# Minibinder variants against the repressor SmtB

The target was SmtB, a helix-turn-helix transcriptional repressor from Actinomycetes. Its binding site covered a helical surface and the adjoining strands and loops, and included several lysines and arginines.

Target sequence: MVTSPSTSTTADHPSATVTADLSSGLVGGHEHGADGISRLAEYPAPPPREILDAAGELLRALAAPVRIAIVLQLRESQRCVHELVDALGVPQPLVSQHLKILKAAEVVAGERSGREVLYRLADHHLAHIVVDAVAHAGEDPLSDEAERRR

Starting minibinder, 78 residues: SSEEEIEEFIEKLLELAKEIYKEGEFDDDELWEFMETRGREKIEELGEDYGYDLDDEDDFYMIASDFAYAYKEYKAQQ

Backbone model:
């Protein structure tokens, strides 16, 4: 039986956050009867529903190959639409429509420079999500086993 | 689906590009002046029903740039 110690000193308000380590309370656990049935386990409090919804919307905005590629390009530097077209090899209106989706989700921000709009990542932490997803997808599911077979 | 919406938008860009080209050939500066002035309402109408904020200048210039691209491509084929 390993229980995380309570962090009660940091939870001085009635609402605990997901970052709090809930050790002794019952939080959404399973209830079981007697006779050696396991007790309810401690569970970390989930984030507020609003945060989960916002995270879901972010992931939906990133769930397209063209949008993943755009984020990777903007991770390197700010770019205008024409530069993204050249890097991705797709028609300009397609890039623009995907930028609109990313902008609406606050993944990218645009700033007008003359008749062009220069795009950047709104938050570089967003690039970490995409980079990790791409890295995971590039893993051979059997890469650890393939290494052993050498 | 968003892919069908994108394809529909692209088709609207091409249809207007052909219409405008029939009225007279523009060089790049003339096309941009048209879009920023007497053609502005037509450009803004391209974004209708596609989630653009017509009061946002960034959105206007995104649409205008896409139209200019479509116009230039159509012109090059003539």
């Amino acid at each position: 039986m390993v229980t995380s110690p309570s962090t009660s000193t940091t939870a001085d308000h009635p609402s605990a956050t997901v970052t709090a380590d809930l050790s002794s309370g019952l939080v959404g656990g399973h209830e079981h009867g007697a006779d050696g049935i396991s007790r309810l386990a401690e569970y970390p409090a989930p984030p507020p529903r609003e945060i989960l919804d916002a995270a879901g919307e972010l992931l939906r905005a990133l769930a397209a190959p063209v949008r993943i590629a755009i984020v990777l390009q903007l991770r390197e530097s700010q770019r205008c639409v024409h530069e993204l077209v050249d890097a991705l090899g797709v028609p300009q209106p397609l890039v623009s429509q995907h930028l609109k989706i990313l902008k609406a989700a606050e993944v990218v921000a645009g700033e007008r420079s003359g008749r062009e709009v220069l795009y950047r990542l709104a938050d570089h932490h967003l690039a970490h999500i995409v980079v990790d997803a791409v890295a995971h997808a590039g893993e051979d599911p059997l890469s650890d086993e393939a290494e052993r077979r050498r | 689906s968003s892919e069908e919406e994108i394809e529909e938008f692209i088709e609207k860009l091409l249809e207007l590009a052909k219409e405008i080209y029939k009225e007279g050939e523009f060089d790049d500066d003339e096309l941009w002046e048209f879009m920023e002035t007497r053609g502005r309402e037509k450009i803004e109408e391209l974004g209708e029903d596609y989630g653009y904020d017509l009061d946002d200048e960034d959105d206007f210039y995104m649409i205008a740039s896409d139209f200019a691209y479509a116009y230039k491509e159509y012109k090059a084929q003539q």

All structures and effects on binding were computed rather than measured. Each variant added one mutation to the incumbent, the best design up to that point, and was compared with it.

## Binder helix 1 and the target's helical surface

Engineered into the starting design, S to E at position 2 tightened predicted binding. The serine had made no stable contact, whereas the glutamate formed a salt bridge with target R67 and lay against target I101. Its greater reach and negative charge probably explained the gain, although binder D58 lost its salt bridge to target K103. This variant became the incumbent.

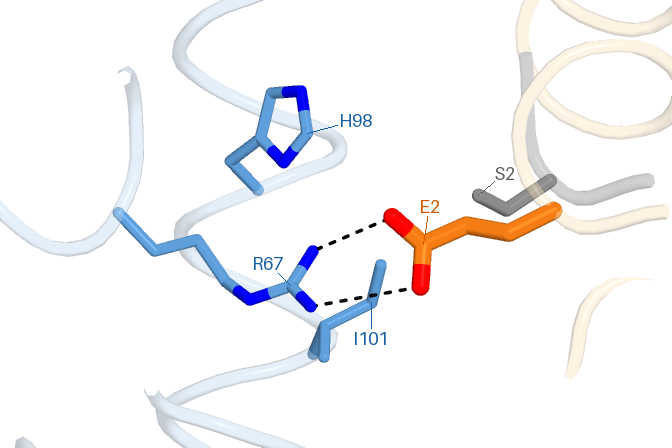
S to E at position 2, with the old side chain in gray, the new one in orange, and target R67, H98 and I101 in blue. Each close-up shows one of several predicted models, with close polar atoms joined by dashes; the text goes by what most predictions agree on, which may be fewer bonds.

In the variant with L to F at position 13, the modelled interaction was greatly weakened. Leucine had rested on target P93, but phenylalanine found no lasting partner, suggesting that its ring fitted poorly. Binder Y52 also lost its hydrogen bond to target Q97, and new ones from binder D58 and Y61 to target R112 did not compensate.

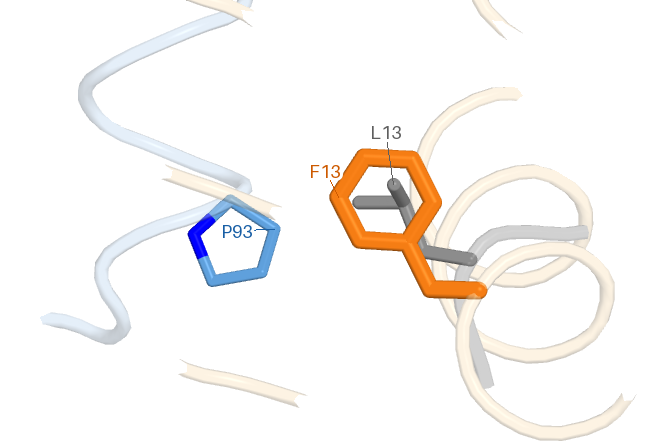
L to F at position 13, beside target P93.

The binder bearing E to N at position 2 underperformed the incumbent in the prediction. Asparagine still touched target I101 but, being neutral, could not form the salt bridge with target R67. That pointed to the charge pair as glutamate's main contribution.

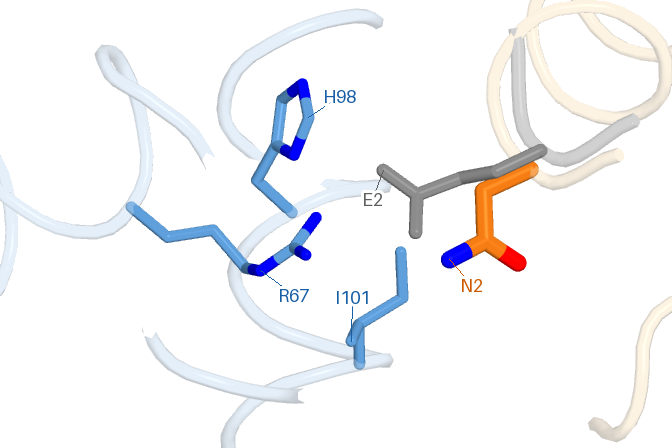
E to N at position 2, with target R67, H98 and I101.

## Binder helices 4 and 1 across the strands and helices

When D to Y at position 58 was introduced, predicted binding held steady. The aspartate, in helix 4, had only grazed the target. Tyrosine lay against target K103, G110, V117 and Y119 and hydrogen-bonded to Y119, but binder D59 lost its salt bridge to target K103, which may have cancelled any benefit. The mutation was not kept.

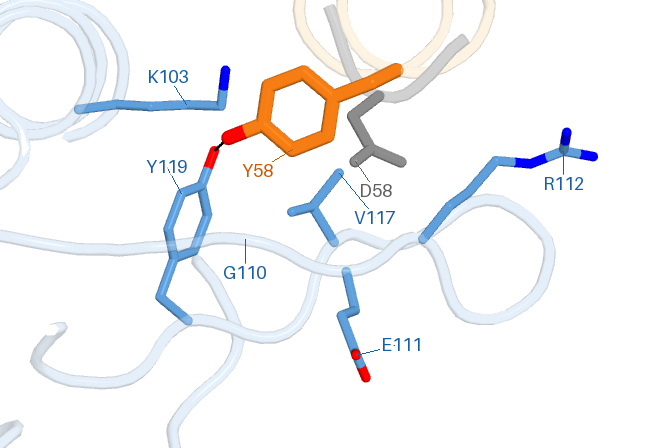
D to Y at position 58, among target K103, G110, V117 and Y119.

For M to E at position 62, the computed verdict was little change. Methionine had packed against target K100 and Y119 from helix 4. Glutamate instead paired with target K103, touched V117 and Y119, and hydrogen-bonded to Y119. Polar contacts apparently substituted for nonpolar packing, and the incumbent stayed.

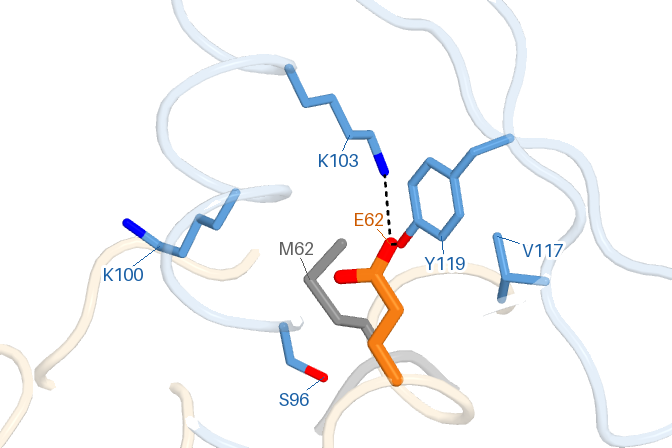
M to E at position 62, with target K100, K103, V117 and Y119.

Placed in the incumbent, E to W at position 2 sharply loosened predicted binding. Tryptophan gave up both the salt bridge to target R67 and the packing against I101, and merely brushed target H98. Its large ring seemed to find no matching surface at this end of helix 1.

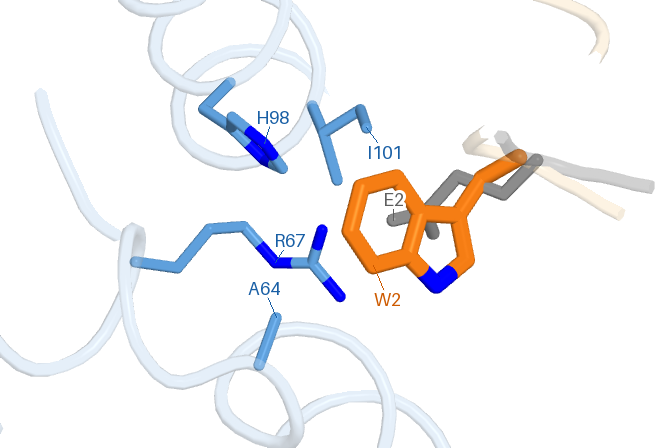
E to W at position 2, with target A64, R67, H98 and I101.

In the variant with L to P at position 13, the computed interaction was much weaker. The contact with target P93 disappeared, as did the hydrogen bond from binder D66 to target Q92. Proline lacks a backbone amide hydrogen, so it may also have distorted helix 1.

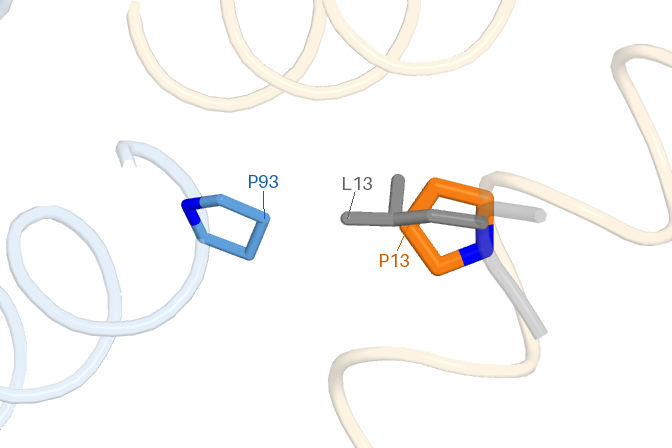
L to P at position 13, beside target P93.

The binder bearing D to F at position 66 was predicted to fall far short of the incumbent. From helix 4, aspartate had hydrogen-bonded to target Q92 and S96 and touched P93. The variant could not be placed reliably on the target, so its contacts were unknown, but a bulky ring unable to make those bonds was a plausible cause.

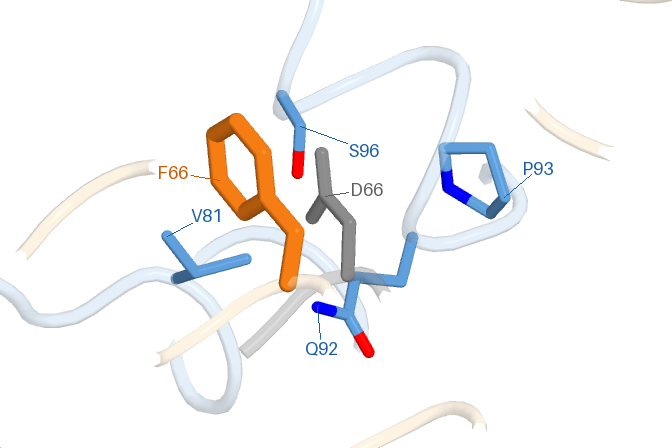
D to F at position 66, with target Q92, P93 and S96.

## Binder helix 2 and the loop before helix 4

When E to R at position 36 was introduced, modelled binding was essentially unchanged. A salt bridge from helix 2 to target R115 gave way to two neighbouring positive charges. Tolerance of this reversal suggested that the bridge contributed little. The incumbent was retained.

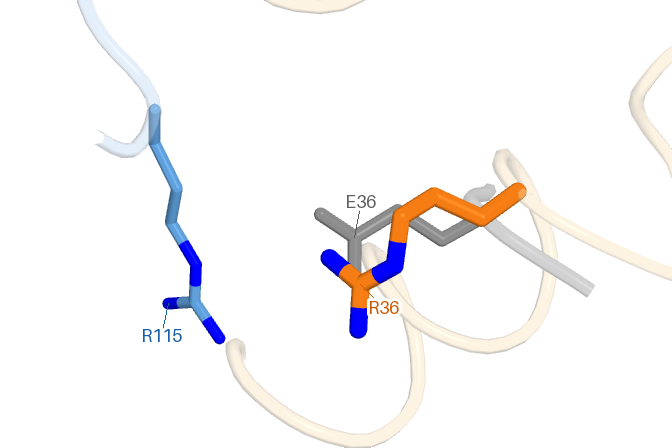
E to R at position 36, beside target R115.

The verdict on Y to T at position 52 was steady predicted binding. This loop tyrosine had hydrogen-bonded to target Q97 and leaned on K100, while the shorter threonine made no persistent contact. Those interactions appeared dispensable, though the mutation was not carried forward.

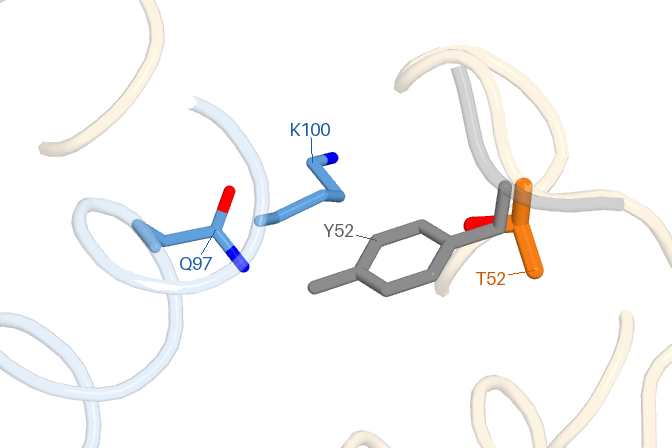
Y to T at position 52, with target Q97 and K100.

Built into the incumbent, Y to D at position 50 severely loosened modelled binding. The tyrosine had made a backbone hydrogen bond to target K100, and the variant had no dependable bound arrangement. A backbone contact alone did not explain such a loss; the ring may have helped hold the loop in shape.

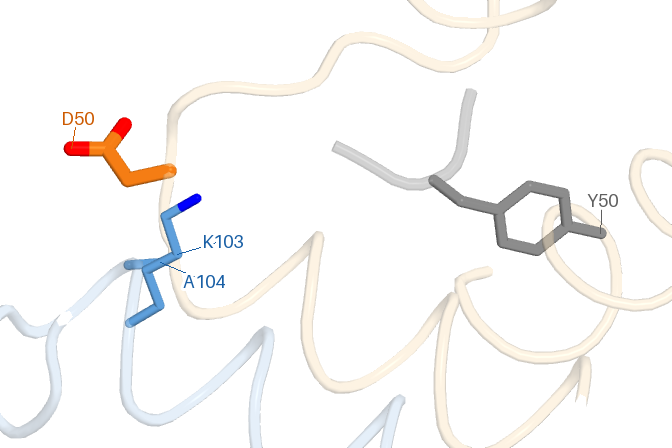
Y to D at position 50, laid onto the earlier design's pose, with target K103 and A104.

In the variant with D to Y at position 29, the predicted interaction was preserved. Aspartate had formed another salt bridge from helix 2 to target R115, and tyrosine made no regular contact in its place. As at position 36, a single bridge to this arginine seemed expendable. The incumbent stood.

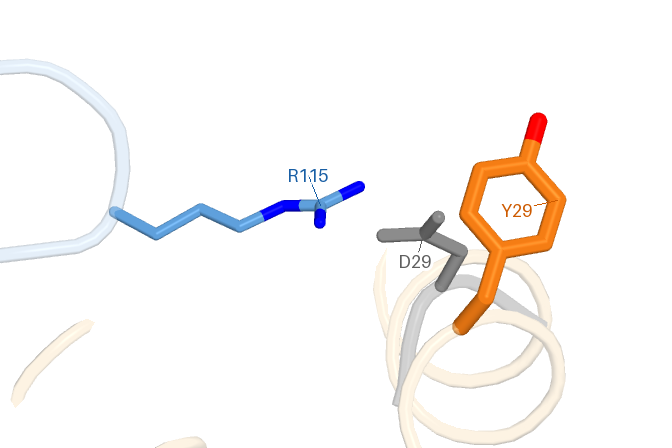
D to Y at position 29, beside target R115.

## The arginines around the site

The binder bearing E to L at position 2 was computed to bind less well than the incumbent. Leucine lost the contacts with target R67 and I101 and only skimmed H98. Together with serine, asparagine and tryptophan, it suggested that neither neutral polarity nor hydrophobic bulk could replace the negative charge here.

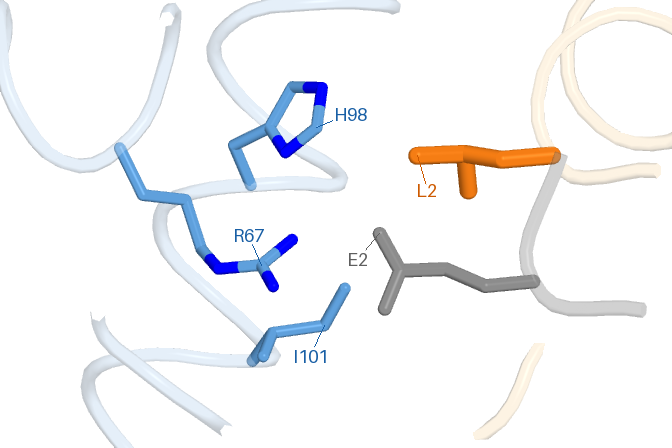
E to L at position 2, with target R67, H98 and I101.

When D to A at position 58 was introduced, predicted binding improved greatly. Where aspartate had made only glancing contact, alanine settled against target G110, E111 and V117. Target R112 also gained a salt bridge from binder E57 and a hydrogen bond from binder Y61, while binder M62 lost contact with target K100. Since tyrosine had also removed the charge without a gain, small size probably mattered, letting helix 4 sit snugly against the strands. This variant, carrying E2 and A58, became the incumbent.

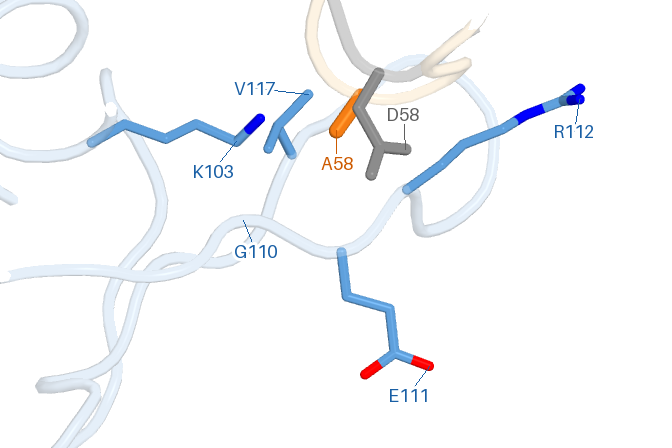
D to A at position 58, among target G110, E111, R112 and V117.

For E to R at position 36, now in the A58 background, the computed verdict was again no real change. Arginine once more replaced the salt bridge with a like charge near target R115, reinforcing the inference that this pairing mattered little. It was not adopted.

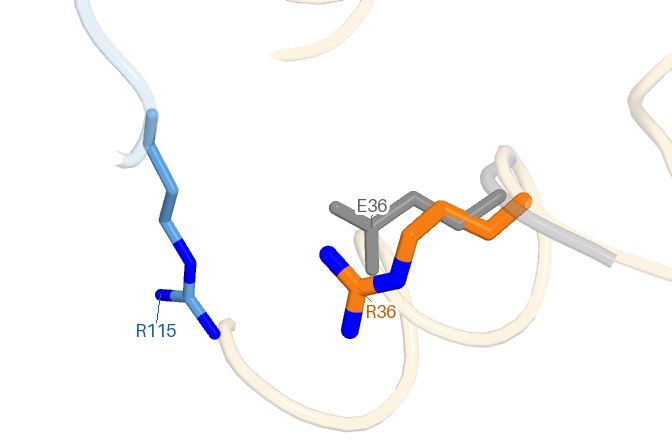
E to R at position 36, shown with target R115.

## Polar contacts along binder helices 4 and 1

Engineered into the incumbent, D to V at position 66 loosened predicted binding. Valine packed against target P93 but could not keep aspartate's hydrogen bonds to target Q92 and S96. With both valine and phenylalanine faring worse, this patch appeared to need a hydrogen-bond acceptor.

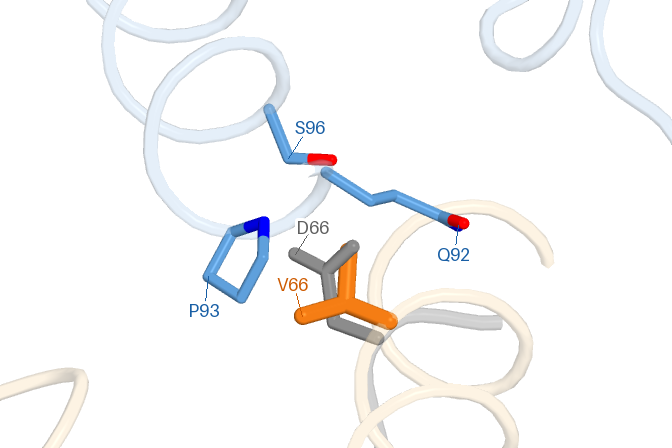
D to V at position 66, with target Q92, P93 and S96.

In the variant with I to Q at position 6, the modelled interaction was maintained. Glutamine kept isoleucine's packing against target L94 and Q97 and added a hydrogen bond to H98, while binder I10 shifted from target P93 to L94. The new bond may only have repaid the cost of stripping water from the amide. Isoleucine was retained.

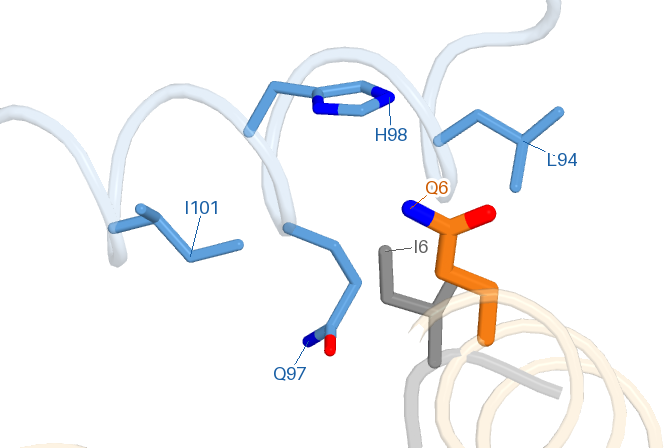
I to Q at position 6, with target L94, Q97, H98 and I101.

The binder bearing Y to F at position 61 performed like the incumbent in the prediction. The ring still lay against target R112 and R115, although the hydrogen bond to R112 was gone, as was the salt bridge from binder E36 to target R115. The hydroxyl therefore seemed unnecessary, and the incumbent remained.

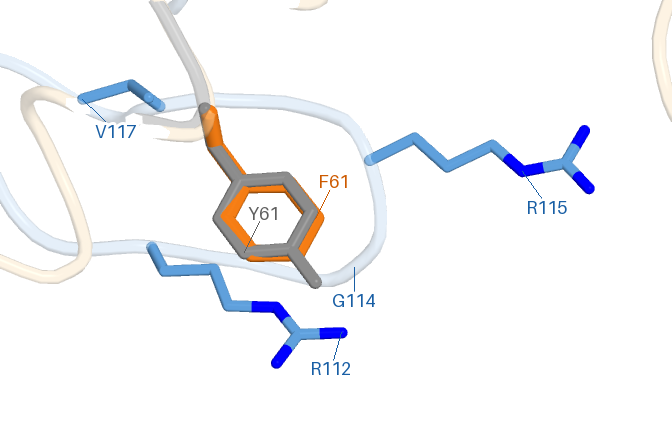
Y to F at position 61, with target R112, G114, R115 and V117.

## The whole interface

The best design combined S to E at position 2 with D to A at position 58. It ranked far above the starting design in predicted binding, and its interface was modelled with confidence.

Final sequence: SEEEEIEEFIEKLLELAKEIYKEGEFDDDELWEFMETRGREKIEELGEDYGYDLDDEADFYMIASDFAYAYKEYKAQQ

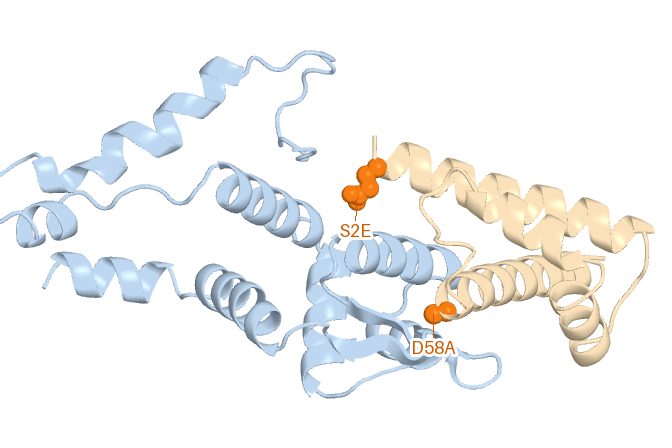
The final complex, with the target in pale blue, the binder in pale orange and the side chains that differ from the start as orange spheres.

On binder helix 1, the predictions favored glutamate at position 2 to pair with target R67, and leucine at 13 against target P93. On helix 4, they favored a small alanine at 58 against the target's strands, and aspartate at 66 to hydrogen-bond with target Q92 and S96. Tyrosine at loop position 50 was also preferred, although only aspartate was compared with it.

Binder positions 6, 29, 36, 52, 61 and 62 each tolerated the one substitution tried, so an added or lost contact did not by itself signal a change in predicted binding. The predictions argued against neutral residues at position 2, phenylalanine or proline at 13, aspartate at 50, and hydrophobic side chains at 66.